The nanobody covers a largely helical, partly hydrophobic face of TusB, a sulfurtransferase complex subunit from Gammaproteobacteria. All structures and binding outcomes described here come from computation, and none has been measured experimentally.

Target sequence: MSTLHIINQSPFGSTSLEQCLSVCLDGDSILFTQDGVLVLQNQAALAALKVDYYVLTEDAQARGLEQALSKSEAKAAGYDDFVMLVCSHKNSVTWS

Starting nanobody: QVQLVESGGGLVQPGGSLRLSCAASGFTLSDYWNYWVRQAPGKGPEWLSHMEAGTGTTKYTDSVKGRFTISRDNAKNTLYLQMNSLKPDDTAVYYCVALDTRGGLTAYWGQGTQVTVSS

In silico complex, binder last:
Amino acid sequence: MSTLHIINQSPFGSTSLEQCLSVCLDGDSILFTQDGVLVLQNQAALAALKVDYYVLTEDAQARGLEQALSKSEAKAAGYDDFVMLVCSHKNSVTWS
Amino acid sequence: QVQLVESGGGLVQPGGSLRLSCAASGFTLSDYWNYWVRQAPGKGPEWLSHMEAGTGTTKYTDSVKGRFTISRDNAKNTLYLQMNSLKPDDTAVYYCVALDTRGGLTAYWGQGTQVTVSS
């Protein structure tokens, strides 16, 4: 059983992602929301990700990051996918 | 305090109908994305239908399209799922879910209501 980690702060202005990665287990996933979608502009952070990760489509669109998302290894998830993503994990944790 | 309470589940024969209700308190249901999700025994959760925040635009998964109808009564702050032409495969616990997209994505779940379709 697994944890969905939700990161809503930018990797440029917060250590939330670093903290999350220190406790991530095999089978966990990360969902980047709000300013967390700016991870798409941080290649070092992306290269460090060892778990499946998703970017909320609506938040990426709002910040002009649609093309960056489509070129990345991230899985896109919209609001319509969000509930199923949460349900596919044992629990979820938001890193703010 | 945010609360969702489902009701209306029960035992029904194939071909029958049920109407599920989800009464919301502590928030305005139309400000949130509203979903119906079910979980059959031994299976993962299945999204069935949603109603978008604000607009009220609805969508359905293919397996229930034409048989199930999502609706909302804003005056009663209650979400509904009308289920017609029920099949044994519809047997599941049905959940109402509300998603707050305004401030960091919080999903609120009801406790679920059991629907059993059996002859």

Residues are numbered sequentially along each chain, without an antibody numbering scheme. At the outset, binder W33 and Y35 in CDR1 meet target Y79 and V83, while L99, T101 and L105 in CDR3 gather around target Y79 and F82. Framework residues P45, W47 and W109 cover target V83, M84 and C87. Each design is built on and compared with the template, the best sequence up to that point.

## Design 1: G103V and L105G

This pair of CDR3 substitutions is predicted to be deleterious. In the template, G103 grazes target Q34, and L105 lies against target T33, L56, Y79 and F82. The variant has no reliable binding geometry. Removing such a well-connected leucine is a plausible cause, although the two effects cannot be separated.

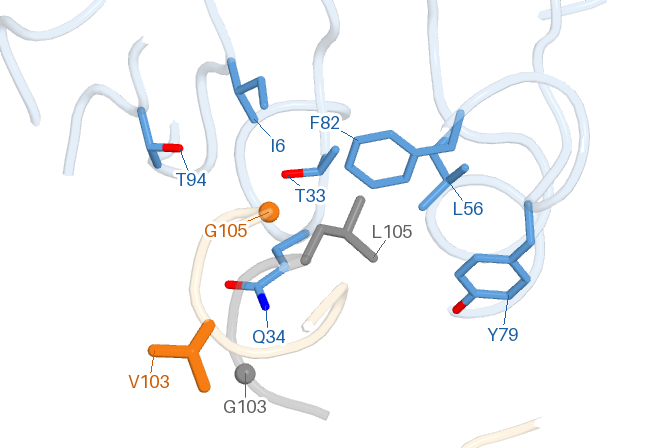
G103V and L105G near target T33, Q34, L56, Y79 and F82, with old side chains in gray, new ones in orange and target residues in blue. Throughout, dashed lines are the polar contacts of just the one model drawn; only those that persist from model to model count as bonds in the text.

## Design 2: L99F

L99F scores below the template. The CDR3 leucine rests against target F82, whereas the phenylalanine variant cannot be placed with confidence. A larger, rigid ring may fit this space poorly.

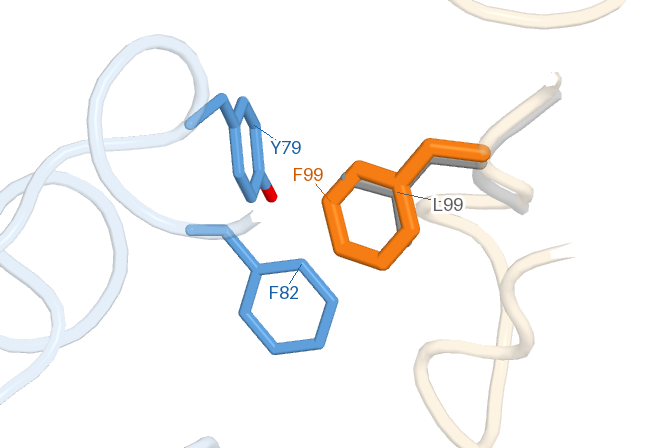
L99F beside target Y79 and F82.

## Design 3: W33L and T101M

Together, W33L in CDR1 and T101M in CDR3 are expected to reduce affinity. Both original side chains contact target Y79, and the variant's position on the target is uncertain. Either a smaller residue at 33 or a longer one at 101 could disturb the packing around that tyrosine.

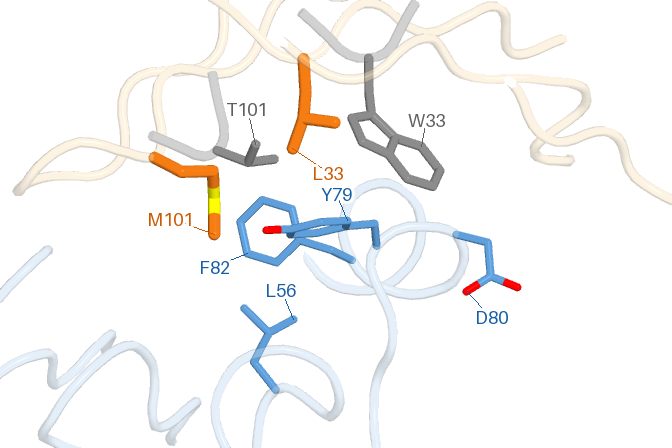
W33L and T101M with target L56, Y79, D80 and F82.

## Design 4: L99A

L99A is disfavored by the calculation. Alanine removes most of the side chain that meets target F82, and no dependable complex emerges. With both a larger and a smaller residue faring worse, position 99 appears sensitive to size.

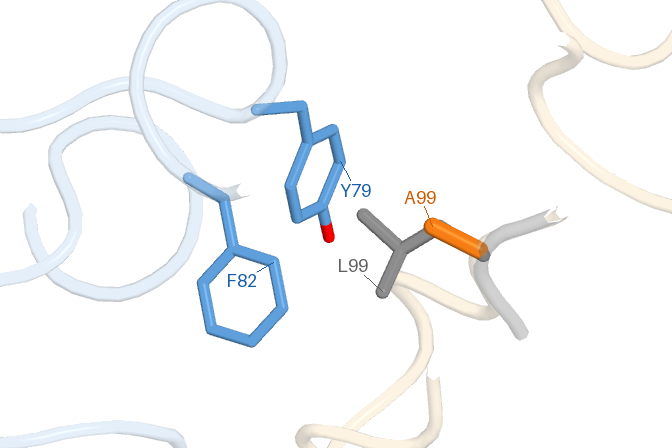
L99A near target Y79 and F82, with the variant superimposed on the template's pose.

## Design 5: T101V

T101V is predicted to be neutral, and the template is unchanged. Valine has nearly the shape of threonine and preserves the contact with target Y79, suggesting that the hydroxyl contributes little.

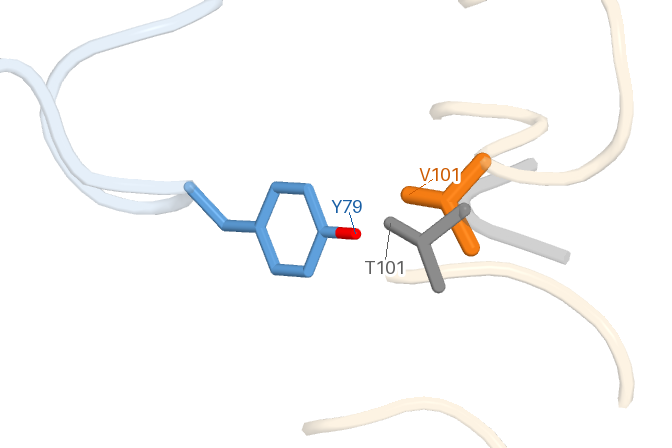
T101V beside target Y79.

## Design 6: Y35W

Y35W in CDR1 gives a predicted gain and becomes the template. Tyrosine hydrogen-bonds to the backbone of target Y79 and contacts V83. Tryptophan instead lies across Y79, D80 and V83 and forms a hydrogen bond to D80. Nearby, binder W47 gains packing against D80, H50 gains a hydrogen bond to it, and L99 now reaches Y79. The broader ring, with its NH donor, seems to suit a helical patch that mixes nonpolar and acidic groups.

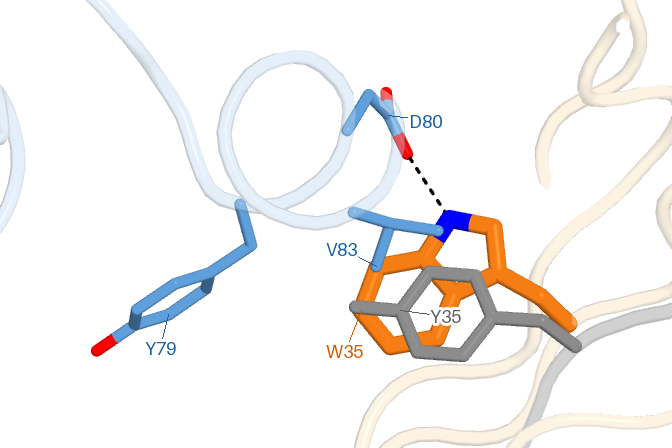
Y35W with target Y79, D80 and V83.

## Design 7: R102G

R102G in CDR3 scores far below the template. The arginine has no persistent target contact, yet its replacement leaves the binding mode unresolved. The contacts do not explain this, though glycine may make the loop too flexible.

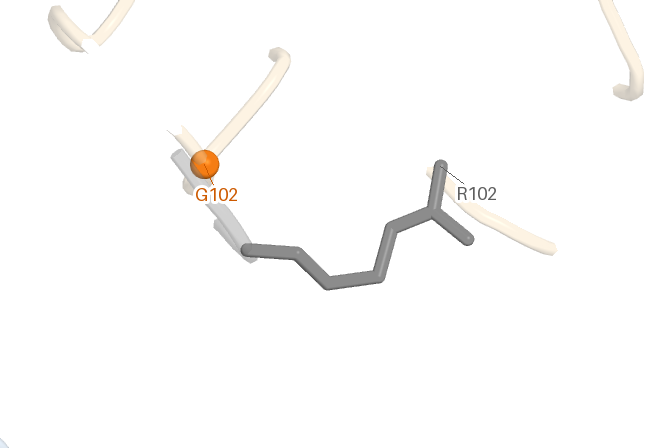
R102G, with no target residue close enough to be drawn.

## Design 8: L99F

On the W35 template, L99F produces a large predicted loss. Leucine now contacts both target Y79 and F82, and phenylalanine again yields no convincing complex. The repeat supports the inference that leucine fits this space better than a ring does.

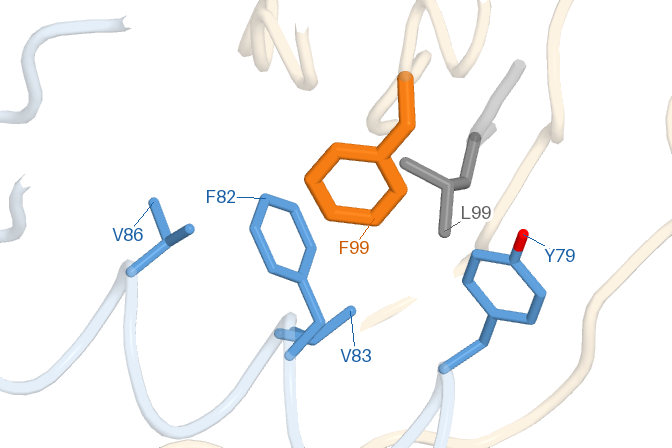
L99F among target Y79, F82, V83 and V86.

## Design 9: T101K

T101K is expected to reduce affinity. Lysine retains the packing against target Y79, so no lost contact accounts for the result. Given the tolerance for valine, a compact, uncharged side chain may be preferable here.

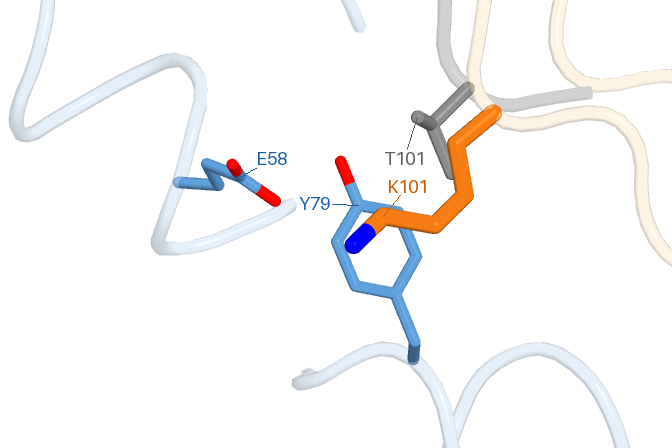
T101K near target E58 and Y79.

## Design 10: G103A

G103A scores level with the template and is not retained. The backbone of G103 hydrogen-bonds to target Q34 in this template, while alanine makes no lasting contact. That bond therefore appears dispensable.

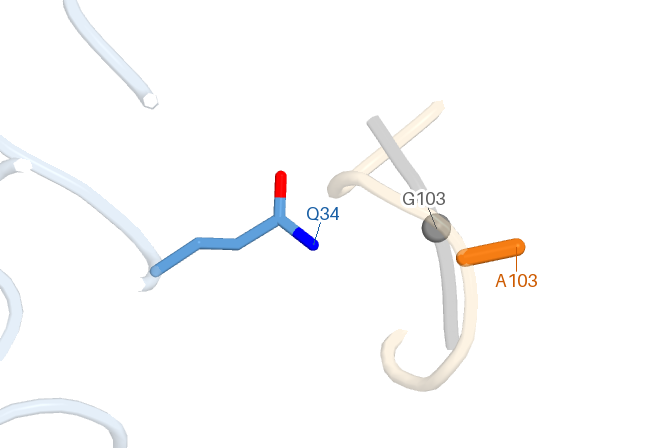
G103A beside target Q34.

## Design 11: H50D

H50D in CDR2 is predicted to be strongly deleterious. Histidine hydrogen-bonds to target D80, whereas aspartate puts a second negative charge next to it. Exchanging a hydrogen bond for repulsion probably explains the loss.

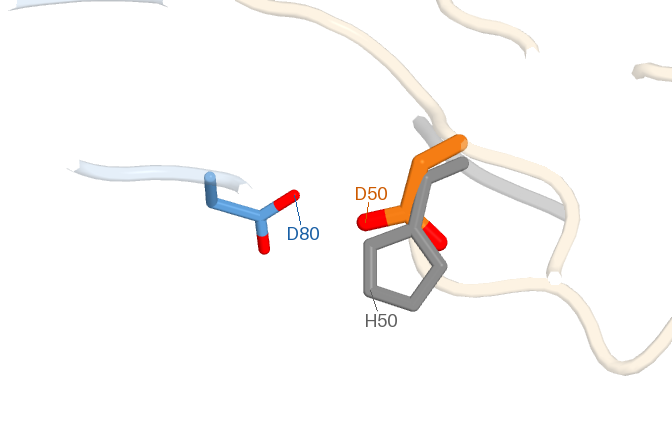
H50D beside target D80.

## Design 12: K59Y and G103L

The calculation strongly disfavors K59Y in CDR2 combined with G103L in CDR3. In the template, K59 forms a salt bridge with target D80, and the G103 backbone bonds to target Q34. The variant has no well-defined placement. Loss of the charge pair may contribute, but this design cannot assign the effect to either substitution.

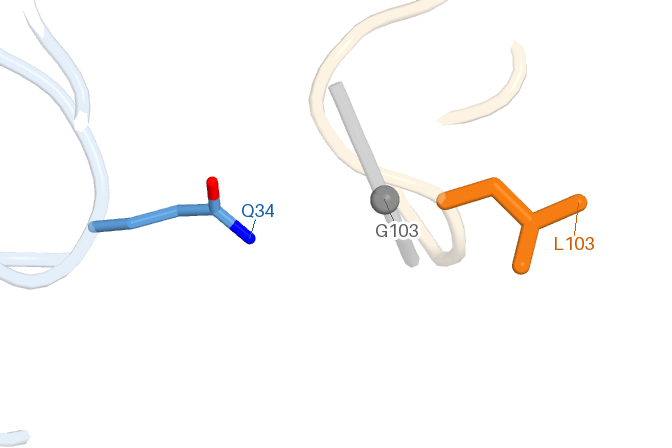
G103L, one of the two substitutions, beside target Q34.

## Design 13: G104P

G104P in CDR3 is predicted to be beneficial and is carried forward. Glycine has no consistent contact, and proline only brushes target N8 and Q34. Meanwhile, the bond from binder G103 to Q34 and the packing of binder L105 against target T33 both disappear. These contacts do not explain the gain, which may instead reflect proline stiffening the loop.

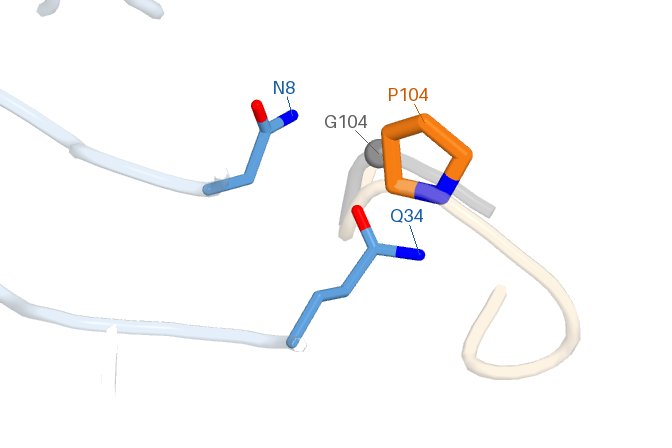
G104P near target N8 and Q34.

## Design 14: G103T and L105F

G103T with L105F is expected to reduce affinity sharply. In the template, G103 has only a glancing contact with target Q34, while L105 sits against target L56, Y79 and F82. The variant cannot be positioned reliably. Phenylalanine may crowd the leucine's site, although a contribution from threonine is not excluded.

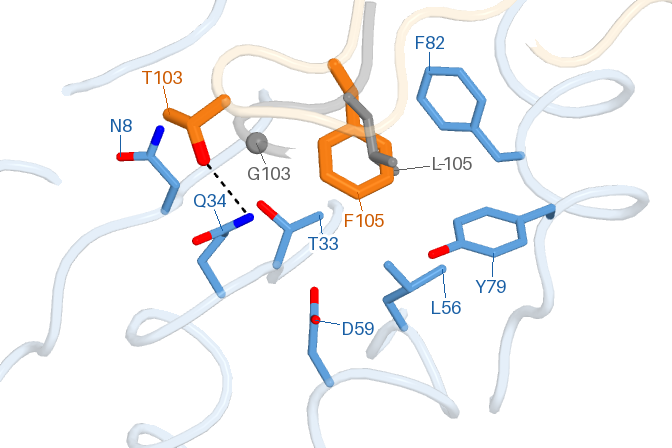
G103T and L105F with target residues including Q34, L56, Y79 and F82.

## Design 15: G54Y and A107L

G54Y in CDR2 and A107L in CDR3 together score above the template, and both are kept. Position 54 has no stable target contact before or after. At 107, alanine scarcely reaches target F82, whereas leucine packs against F82 and V86, although binder W109 loses its contact with target V83. Added hydrophobic coverage of the helix is the likelier explanation, but neither substitution is tested alone.

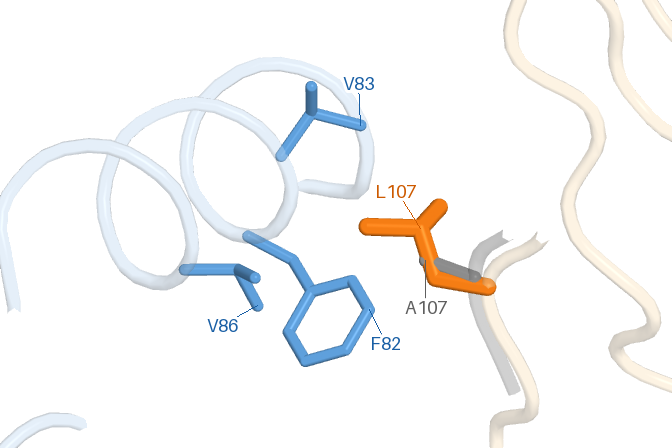
A107L, one of the two substitutions, with target F82, V83 and V86.

## Design 16: H50R

H50R leaves predicted affinity about unchanged, so histidine stays. Arginine replaces the hydrogen bond to target D80 with a salt bridge and added packing. Taken with H50D, this suggests that the position needs a compatible partner for the carboxylate but gains little from a full positive charge.

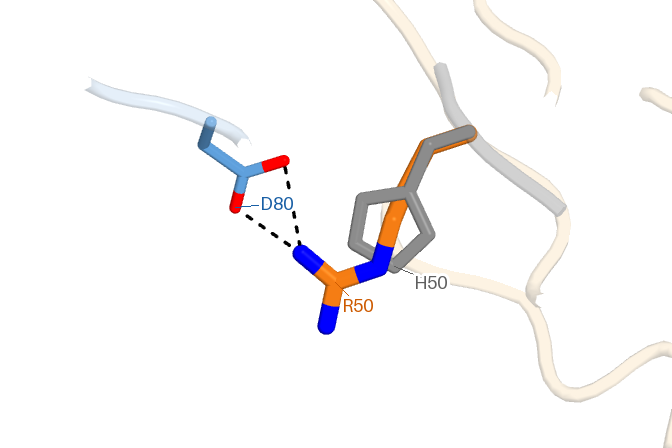
H50R beside target D80.

## Design 17: L105T

A large predicted loss follows L105T. Leucine packs against target F82 in this template, and the shorter, more polar threonine hardly reaches it. This single substitution points to a need for hydrophobic reach at 105, consistent with the earlier paired designs that replace the leucine.

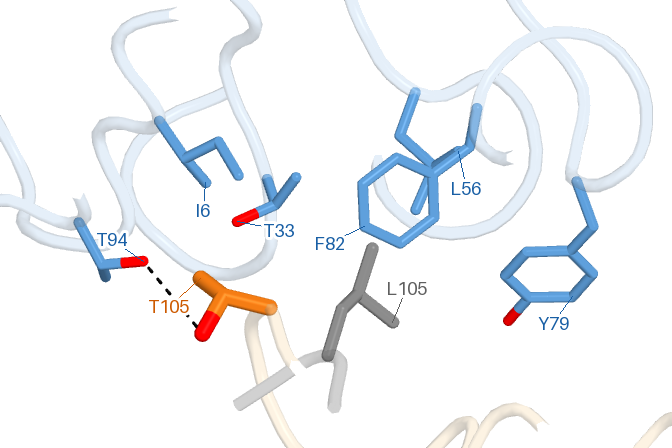
L105T with target residues including T33, L56, Y79 and F82.

## Design 18: G103L

G103L alone is expected to enhance affinity and is adopted. Where glycine merely skims target Q34, leucine packs against both N8 and Q34. The backbone of binder R102 also gains a hydrogen bond to Q34, and binder L105 gains contacts with target T33 and Q34. Leucine thus appears to help seat CDR3 against these target loops. The loss in design 12 may reflect K59Y or the earlier template, which lacks P104, Y54 and L107.

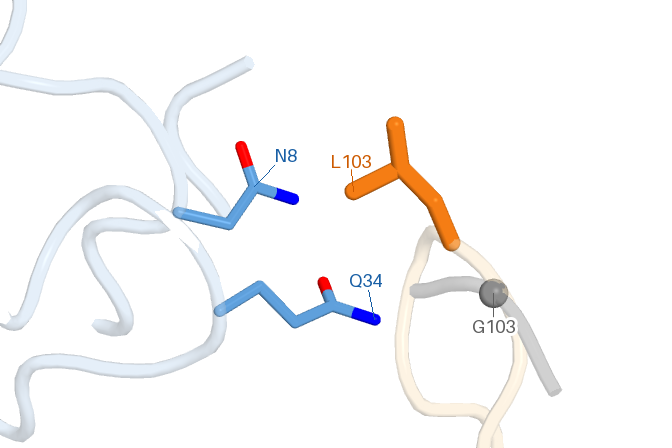
G103L with target N8 and Q34.

## The final design and the preferences of TusB

Design 18 is the best overall, carrying Y35W, G54Y, G103L, G104P and A107L. It scores far above the starting nanobody, and its interface is modelled with confidence.

Final nanobody: QVQLVESGGGLVQPGGSLRLSCAASGFTLSDYWNWWVRQAPGKGPEWLSHMEAYTGTTKYTDSVKGRFTISRDNAKNTLYLQMNSLKPDDTAVYYCVALDTRLPLTLYWGQGTQVTVSS

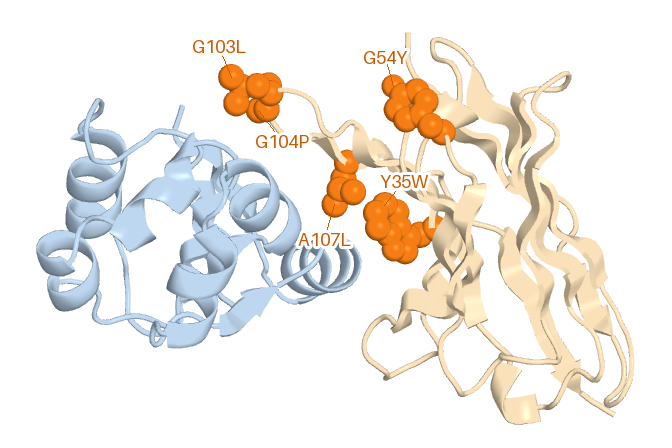
The final complex, with the target in pale blue, the binder in pale orange and side chains that differ from the start as orange spheres.

The predictions favor broad hydrophobic coverage of the target helix from Y79 to C87. Binder W33, W35, L99 and T101 surround target Y79, and L99, L105 and L107 cover target F82, with L107 extending to V83 and V86. Binder V37, P45, W47 and W109 supply framework packing along V83, M84 and C87. Leucine is preferred at 99 and 105, and a compact threonine or valine serves at 101.

Target D80 is best served in these predictions by hydrogen-bond donors, with tryptophan at binder position 35 and histidine or arginine at 50. At target N8 and Q34, the favored CDR3 arrangement is leucine at 103 followed by proline at 104.

The calculations argue against an acidic residue facing D80, phenylalanine or alanine at 99, lysine at 101, glycine at 102 and threonine at 105. Replacing W33 or K59 also warrants caution, although each is disfavored only as part of a pair.